Student: What is the target here, and which part of it does the binder meet?

Tutor: It is YhcF, a DNA-binding transcriptional regulator of the GntR family, from Actinomycetes. The binder is a minibinder of 67 residues. Its site on the target combines helix residues (Tyr15, Glu19, Ser22, Gln36, Thr39, Ser40 and Tyr41) with one continuous loop running from Glu23 to Met32. That gives three kinds of surface: acidic side chains at Glu19, Glu23 and Asp29; greasy ones at Leu25, Val31 and Met32; and small residues such as Ala24, Gly26 and Gly28, where the backbone is easier to reach. All of this, structures and effects alike, comes from a structural model: likely, but not verified by experiment.

Student: Here are the two sequences we start from.
Target: MFDGPEPIYIQIAEYLRREVLSEALGPGDQVMSTTQFATSYRINPATAAKAFTILVDEGVLEKRRGLGMFVTEGARHRLLEQRRAAFFTDRLDPVLAEARSLGLDPQTLIDHIRKGGAP
Starting binder: MSLEEIYLRTARRLLRANGVTDEREVDEIAESYYRRFSRLRNERALPFRLRELEVQVPAIVAERRAR

Structure prediction before any mutation:
């Protein structure tokens, strides 16, 4: 696990983000502590800590002193907002640039979107 | 079988497979893990929690052996 091309701390953060987005982890759910996570997955403790710090800074996890690490009330909402914001720059804009190079006008694209949105 | 029963059965099986032979100890550890995650209120959460068991149980047993 965590054997992809990205840095391990990014893979750990993304793993937990996906579990929150899928609702396998919900508000108030406890996750492993940084130490437990590092020991269990055989990850450098500093690497696991970096991943958890990112999630805390994003407002996805919160540390509760003496109790451990928990999913925040607004975690899924924040993650959805982040992904929606990135959708345009990371996914749609490249496709639109390709459409422009192919000579497709905006109205053709708009018509296609409206057709695909109907059932 | 309830989500609780599935979780506890899996925890006990993993503990026994990793060399915990005292059944009182097996039950105590399994119940302790369940109480931390007693929010198994839907099927969506179960796969994540079972995966946590799979990675935690070997580590816990290894720590006990290392003292």
């Amino acid at each position: 696990m965590f054997d992809g091309p990205e840095p391990i701390y990014i893979q750990i953060a993304e793993y937990l983000r996906r579990e929150v987005l899928s609702e396998a982890l919900g508000p108030g759910d406890q996750v492993m502590s940084t130490t437990q996570f590092a020991t269990s997955y055989r990850i450098n403790p500093a690497t696991a800590a970096k991943a958890f710090t990112i999630l805390v800074d994003e407002g996805v996890l919160e540390k509760r002193r003496g109790l451990g690490m928990f999913v925040t009330e607004g975690a899924r909402h924040r993650l959805l907002e982040q992904r929606r914001a990135a959708f345009f720059t990371d996914r749609l804009d490249p496709v639109l640039a390709e459409a422009r190079s192919l000579g497709l006008d905006p109205q053709t694209l708009i018509d296609h979107i409206r057709k695909g949105g109907a059932p | 079988m309830s989500l609780e029963e599935i979780y506890l059965r899996t925890a006990r099986r993993l503990l026994r497979a990793n060399g915990v032979t005292d059944e009182r100890e097996v039950d105590e550890i399994a119940e302790s893990y369940y109480r931390r995650f007693s929010r198994l209120r839907n099927e969506r959460a179960l796969p994540f929690r079972l995966r946590e068991l799979e990675v935690q149980v070997p580590a816990i047993v290894a720590e006990r052996r290392a003292r």
The starting binder is the first baseline. Round one is E63Q, in helix 3. What does Glu63 do, and what happens?

Tutor: Glu63 has no lasting contact with the target. Predicted affinity stays about the same, so the baseline is unchanged. Gln63 makes no lasting contact either, which fits: removing a charge that meets nothing should matter little.

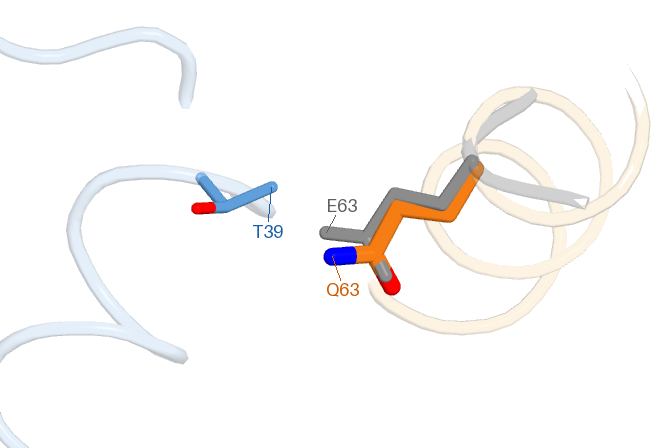
Close-up of E63Q, with the old side chain in gray, the new one in orange and the target's Thr39 in blue. These views use one predicted model apiece and draw its polar contacts as dashes; a bond that most other predictions lack is treated as absent in the text.

Student: Next is V55W, also in helix 3.

Tutor: Val55 sits against the target's Ser40 and Tyr41. With tryptophan there, computed binding goes down, and the baseline stays. The model finds no arrangement of Trp55 it can trust. The likely reason is size: tryptophan is far bulkier than valine.

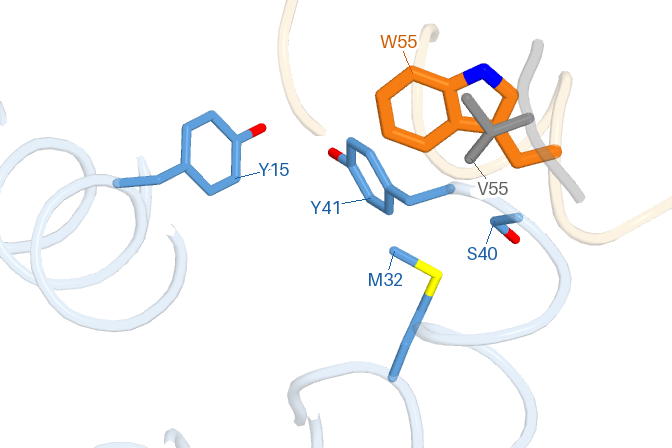
Close-up of V55W beside the target's Tyr15, Met32, Ser40 and Tyr41.

Student: The third round joins two substitutions, F37W + E52L. What do the old residues touch?

Tutor: Phe37, in helix 2, lies against the target's Gln30, while Glu52, in helix 3, rests on the target's Met32. The pair is predicted to destabilize the complex, so neither change is kept. Neither new side chain settles into a dependable position. Leucine does remove a negative charge and tryptophan does add bulk, but the two came together, so the loss can't be assigned to either.

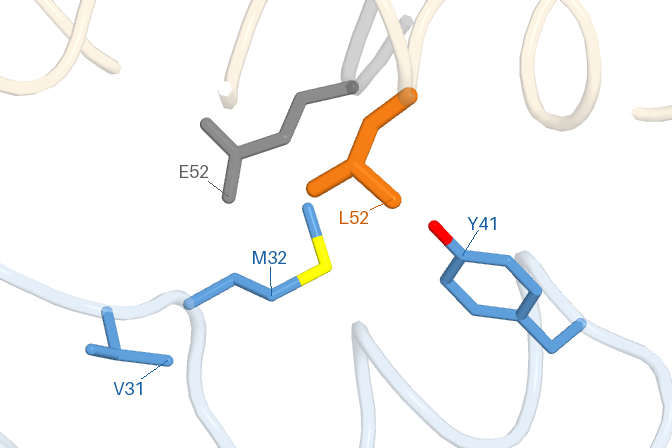
Close-up of E52L, from the F37W + E52L round, beside the target's Val31, Met32 and Tyr41.

Student: Back to position 55, this time with V55T.

Tutor: The starting valine is still there, against the target's Ser40 and Tyr41. Threonine is predicted to diminish binding, and the baseline holds. Its placement is uncertain in the model. Threonine is close to valine in size, so the likelier problem is polarity: a hydroxyl replaces a methyl group.

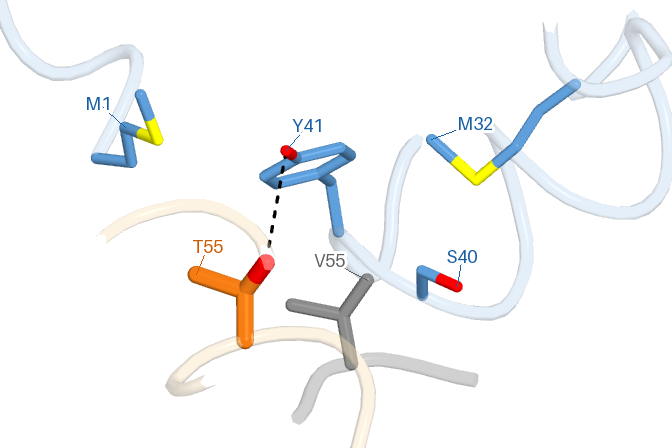
Close-up of V55T beside the target's Met1, Met32, Ser40 and Tyr41.

Student: And F37I, now on its own?

Tutor: Phe37 again starts out against the target's Gln30. Predicted affinity decreases with isoleucine, so phenylalanine stays. Ile37 has no reliable pose. Isoleucine is greasy too, but it lacks the flat aromatic ring, and that is probably what is missed.

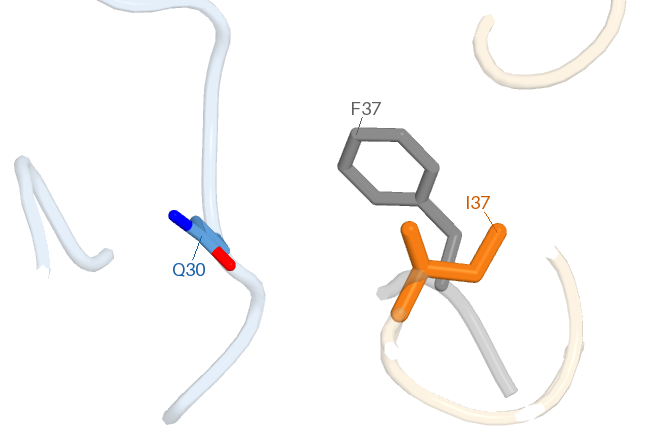
Close-up of F37I beside the target's Gln30.

Student: One residue earlier in helix 2 comes R36A.

Tutor: Arg36 only grazes the target's Gln30 and Gln36. Even so, computed binding drops when it becomes alanine, and the baseline is kept. The model is unsure how the variant sits. Alanine gives up both the length and the positive charge of arginine, and on a target site with several acidic residues that charge may help.

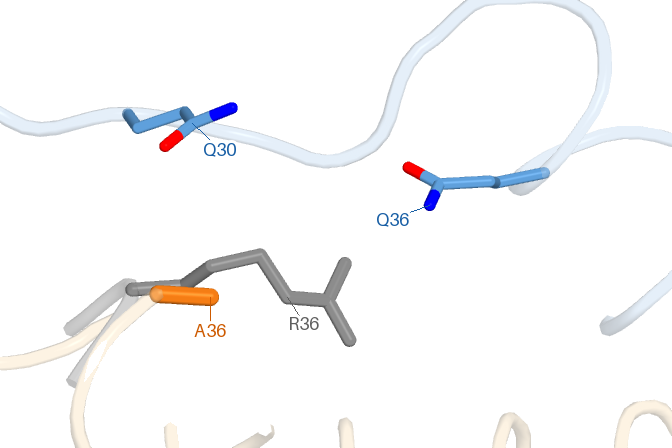
Close-up of R36A, with the variant laid onto the earlier design's pose, beside the target's Gln30 and Gln36.

Student: Now P47R, in helix 3. Does Pro47 touch the target?

Tutor: Not in any lasting way. Yet this substitution is predicted to boost binding, and P47R joins the baseline. Arg47 makes no steady contact itself. The gains show up at its neighbors: the binder's Asn42 now hydrogen-bonds to the backbone of the target's Glu23, Arg44 meets Ser22, and Ala45 meets Ala24. An added positive charge near an acidic site may contribute, though the contacts don't prove it.

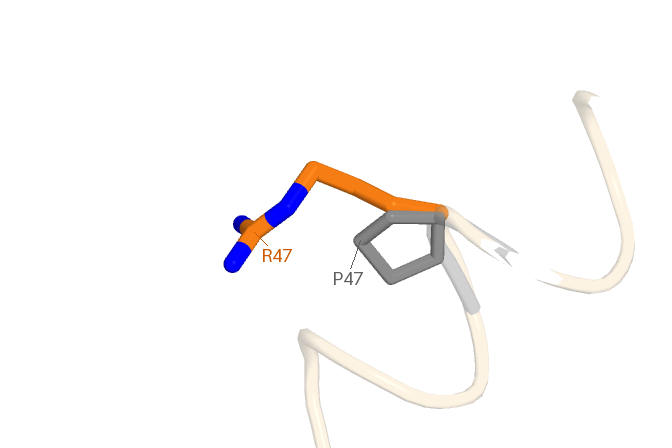
Close-up of P47R, where no target residue is close enough to be drawn.

Student: With Arg47 in place, the next round is A45S.

Tutor: Ala45 lies against the target's Ala24. Predicted affinity increases with serine, so A45S is carried forward as well. Ser45 keeps the same contact with Ala24, so the contacts don't explain the gain. They show only that a small polar side chain fits where a small greasy one did.

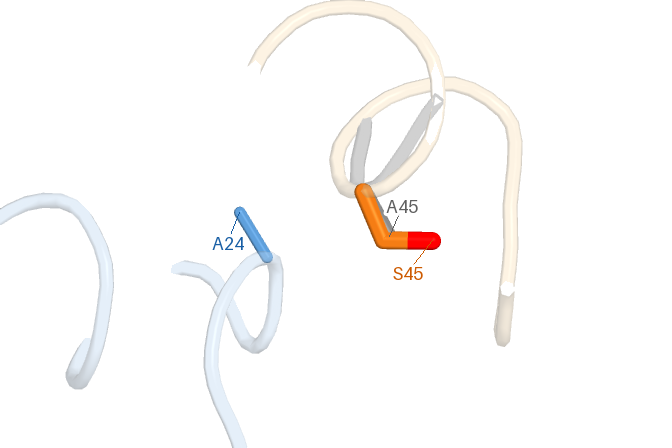
Close-up of A45S beside the target's Ala24.

Student: Then R49N, further along helix 3.

Tutor: The side chain of Arg49 hydrogen-bonds to the backbone of the target's Gln30. Asparagine is predicted to destabilize the complex strongly, and Arg49 stays. No trustworthy pose emerges for Asn49. Asparagine can also hydrogen-bond, but it is much shorter and carries no charge, so it probably can't do the same job.

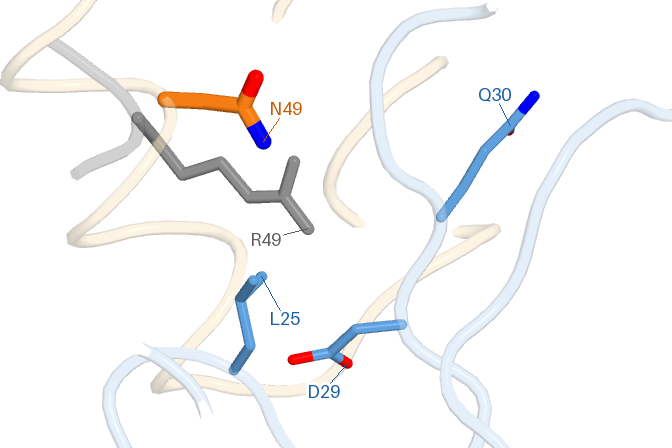
Close-up of R49N, with the variant laid onto the earlier design's pose, beside the target's Leu25, Asp29 and Gln30.

Student: Another pair follows: R36N + S45Q.

Tutor: Arg36 has its slight contact with the target's Gln30 and Gln36, and Ser45 sits on Ala24. Together the substitutions send computed binding down, and neither is kept. Asn36 keeps the same faint contact, while Gln45 gains a hydrogen bond to the target's Asp29. At the same time, the binder's Arg39 loses its salt bridge with that same Asp29. Swapping a charged interaction for a neutral one may be a poor trade, but the round can't separate the two changes.

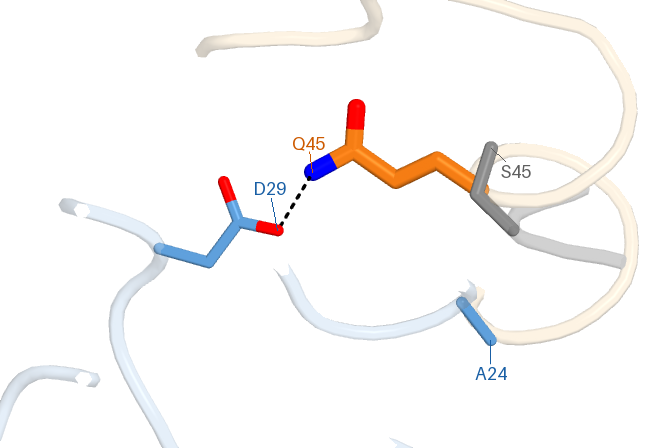
Close-up of S45Q, from the R36N + S45Q round, beside the target's Ala24 and Asp29.

Student: What about N42I, in the loop before helix 3?

Tutor: The side chain of Asn42 hydrogen-bonds to the backbone of the target's Glu23. With isoleucine, predicted affinity decreases sharply, so the baseline stands. The model can't place Ile42 with confidence. Isoleucine's side chain can't hydrogen-bond at all, which probably accounts for much of the loss.

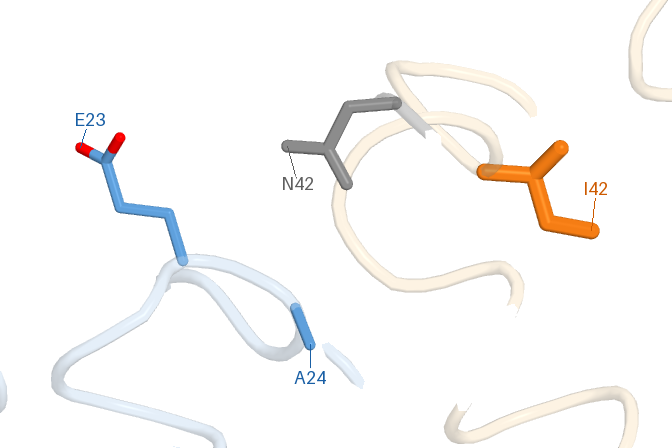
Close-up of N42I, with the variant laid onto the earlier design's pose, beside the target's Glu23 and Ala24.

Student: Position 45 comes up again, with S45F.

Tutor: Ser45 is nestled against the target's Ala24. Phenylalanine is predicted to diminish binding severely, and serine remains. Phe45 finds no believable position. A large aromatic ring probably has too little room where a small side chain sat close to the target.

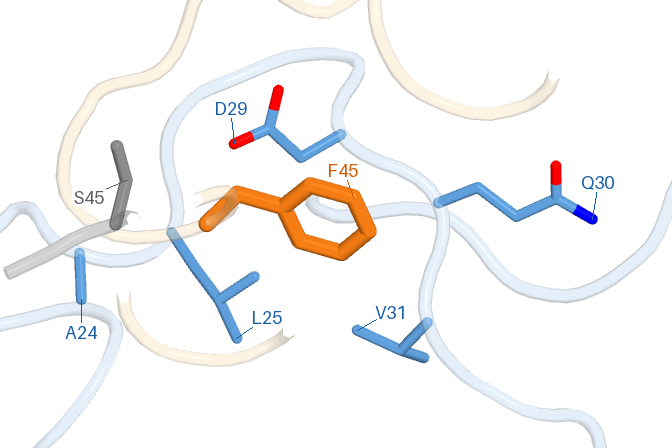
Close-up of S45F, with the variant laid onto the earlier design's pose, beside the target's Ala24, Leu25, Asp29, Gln30 and Val31.

Student: And E52F, in helix 3?

Tutor: In the current baseline, Glu52 rests on the target's Met32 and its side chain also hydrogen-bonds to that residue's backbone. Computed binding falls steeply with phenylalanine, so Glu52 is retained. Phe52 has no well-defined pose. Met32 might seem to invite a greasy partner, but phenylalanine can't replace glutamate's hydrogen bond, a likely part of the cost.

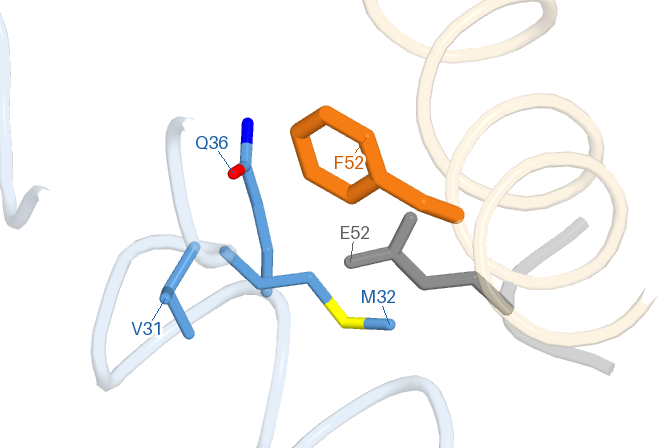
Close-up of E52F beside the target's Val31, Met32 and Gln36.

Student: Position 49 gets a second substitution, R49S.

Tutor: Arg49 still holds the backbone of the target's Gln30 through its side chain. Serine is predicted to destabilize the complex, and the baseline is unchanged. Ser49 makes no lasting contact. Nearby, the binder's Glu52 picks up a hydrogen bond to Tyr41 but leaves Met32. Serine is probably too short to take over arginine's role, which agrees with the asparagine result.

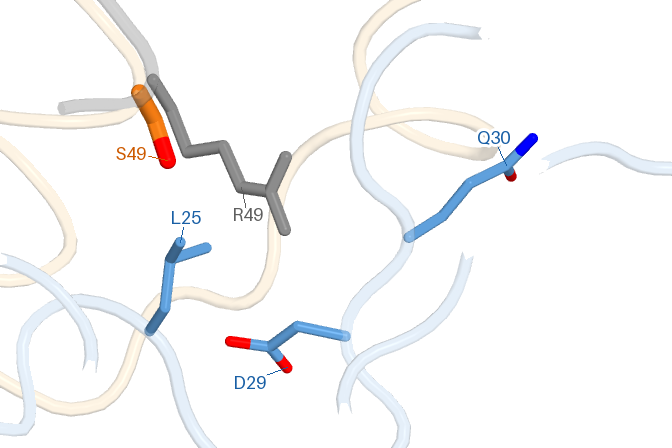
Close-up of R49S beside the target's Leu25, Asp29 and Gln30.

Student: Next is F48L, a swap of one greasy residue for another.

Tutor: Phe48 is a broad contact point, touching the target's Tyr15, Leu16, Glu19 and Leu25. Leucine is predicted to diminish binding, so Phe48 stays. Leu48 still reaches Glu19, Leu25 and Ala24, but no longer Tyr15 or Leu16. The smaller side chain, without an aromatic ring, likely covers less of the surface.

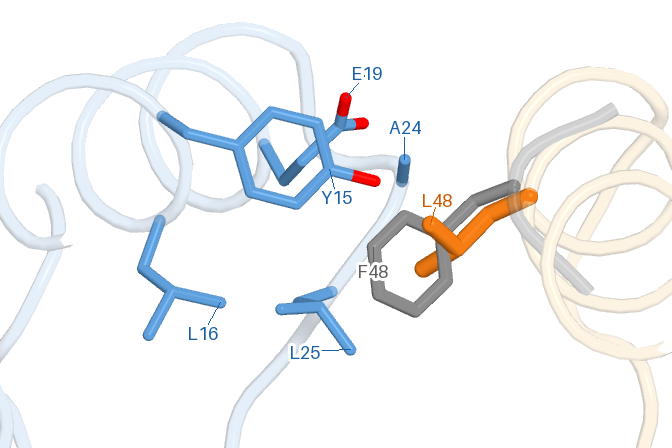
Close-up of F48L beside the target's Tyr15, Leu16, Glu19, Ala24 and Leu25.

Student: Two more arrive together: Y33L + Q56M.

Tutor: Tyr33, in helix 2, has no steady contact with the target, and Gln56, in helix 3, sits on Met32. Predicted affinity increases, and both changes enter the baseline. Leu33 still touches nothing on the target, while Met56 keeps the contact with Met32. The binder's Phe37 also gains Val31. A greasy methionine plausibly suits Met32 better than a polar glutamine does, but the share due to Y33L is unknown.

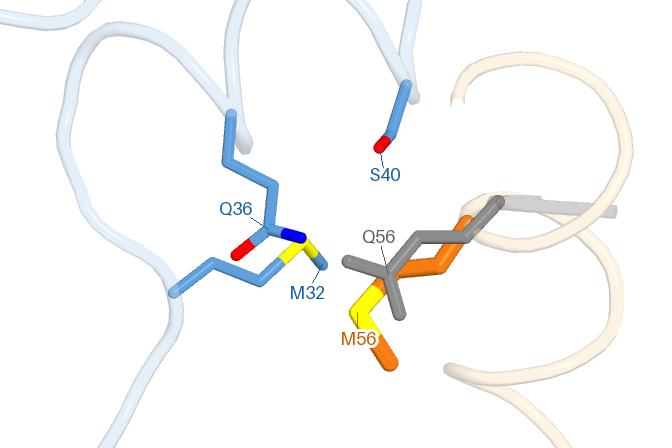
Close-up of Q56M, from the Y33L + Q56M round, beside the target's Met32, Gln36 and Ser40.

Student: Now something in helix 1: L3K.

Tutor: Leu3 has no lasting contact with the target. Even so, the substitution is predicted to destabilize the complex by a wide margin, and leucine stays. Lys3 has no dependable pose. Target contacts can't explain this. Perhaps Leu3 helps hold the binder's own fold together, where a charged lysine would be unwelcome.

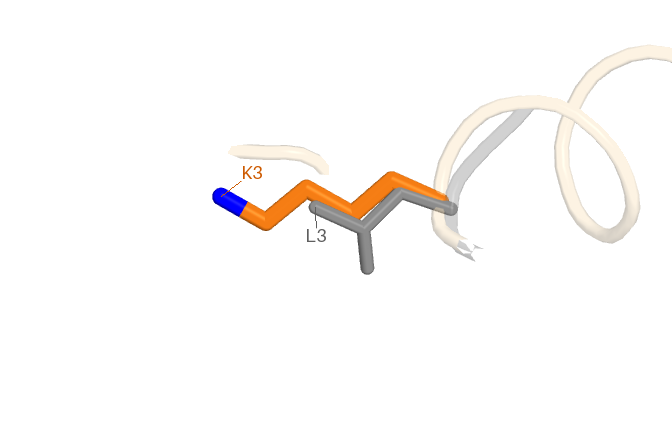
Close-up of L3K, with the variant laid onto the earlier design's pose and no target residue close enough to be drawn.

Student: And S38G, in the loop after helix 2?

Tutor: Ser38 doesn't steadily touch the target either. Here computed binding goes up, and S38G is carried forward. Gly38 makes no contact, and the binder's Arg39 even loses one with Gly28, so the contacts leave the gain unexplained. Glycine's extra flexibility may let the loop settle better.

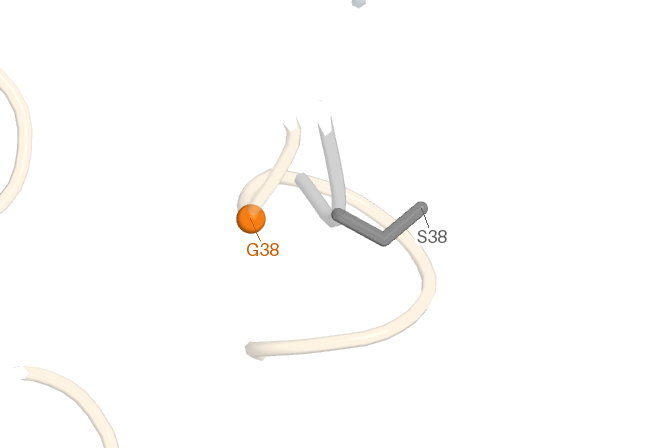
Close-up of S38G, where no target residue is close enough to be drawn.

Student: The next round is S45G + I60T.

Tutor: Ser45 lies on the target's Ala24, and Ile60, in helix 3, makes slight contact with Gln36. Predicted affinity is essentially level, so the baseline keeps serine and isoleucine. Gly45 has only a faint contact with Ala24, and Thr60 has none that lasts. Asn42 regains its hydrogen bond to the backbone of Glu23, while Phe48 loses Ala24. Small gains and losses may cancel, though the pair hides each one's effect.

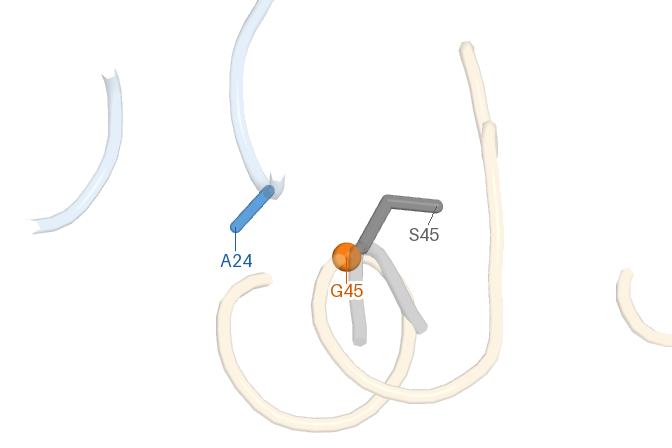
Close-up of S45G, from the S45G + I60T round, beside the target's Ala24.

Student: Which design is the best overall, then?

Tutor: It is the baseline from the S38G round, which carries P47R, A45S, Y33L, Q56M and S38G. Its predicted affinity is far higher than the starting binder's, and the model is confident of its interface.
Final binder: MSLEEIYLRTARRLLRANGVTDEREVDEIAESLYRRFGRLRNERSLRFRLRELEVMVPAIVAERRAR

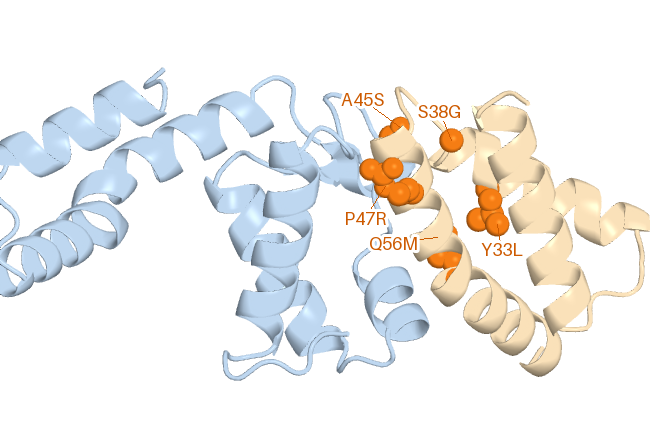
The whole final complex, with the target in pale blue, the binder in pale orange and the side chains that differ from the start as orange spheres.

Student: So what does this target want from a binder?

Tutor: The predictions favor a greasy center ringed by charge and hydrogen bonds. At the center, Phe48 covers the target's Tyr15, Glu19, Ala24 and Leu25, and Phe37 covers Gln30, Val31 and Met32. Both positions favor phenylalanine: leucine at 48 and isoleucine at 37 both cost predicted affinity. Val55, against Ser40 and Tyr41, wants to stay modest in size and greasy, since tryptophan and threonine both lose. Methionine at 56 looks good against Met32, though it was only tested alongside Y33L.

Around that center, arginines answer the acidic residues. Arg39 and Arg41 pair with the target's Asp29, and Arg51 with Glu19; none of the three was itself varied, so their value is inferred from contacts alone. Arg49 is better supported, because both shorter replacements lose. Arg36 also seems worth keeping, despite its slight contact. Polar side chains that reach the target's backbone matter too: Asn42 should not become greasy, and Glu52 fares far better than phenylalanine.

Position 45, beside Ala24, calls for something small. Serine is predicted to beat alanine, glycine holds level in a pair, and phenylalanine is very costly. Finally, residues away from the interface still count: P47R and S38G help without touching the target, while a charge at Leu3 does great harm. What to avoid, then, is bulk at 45 or 55, short replacements for Arg49, and greasy ones at 42 or 52.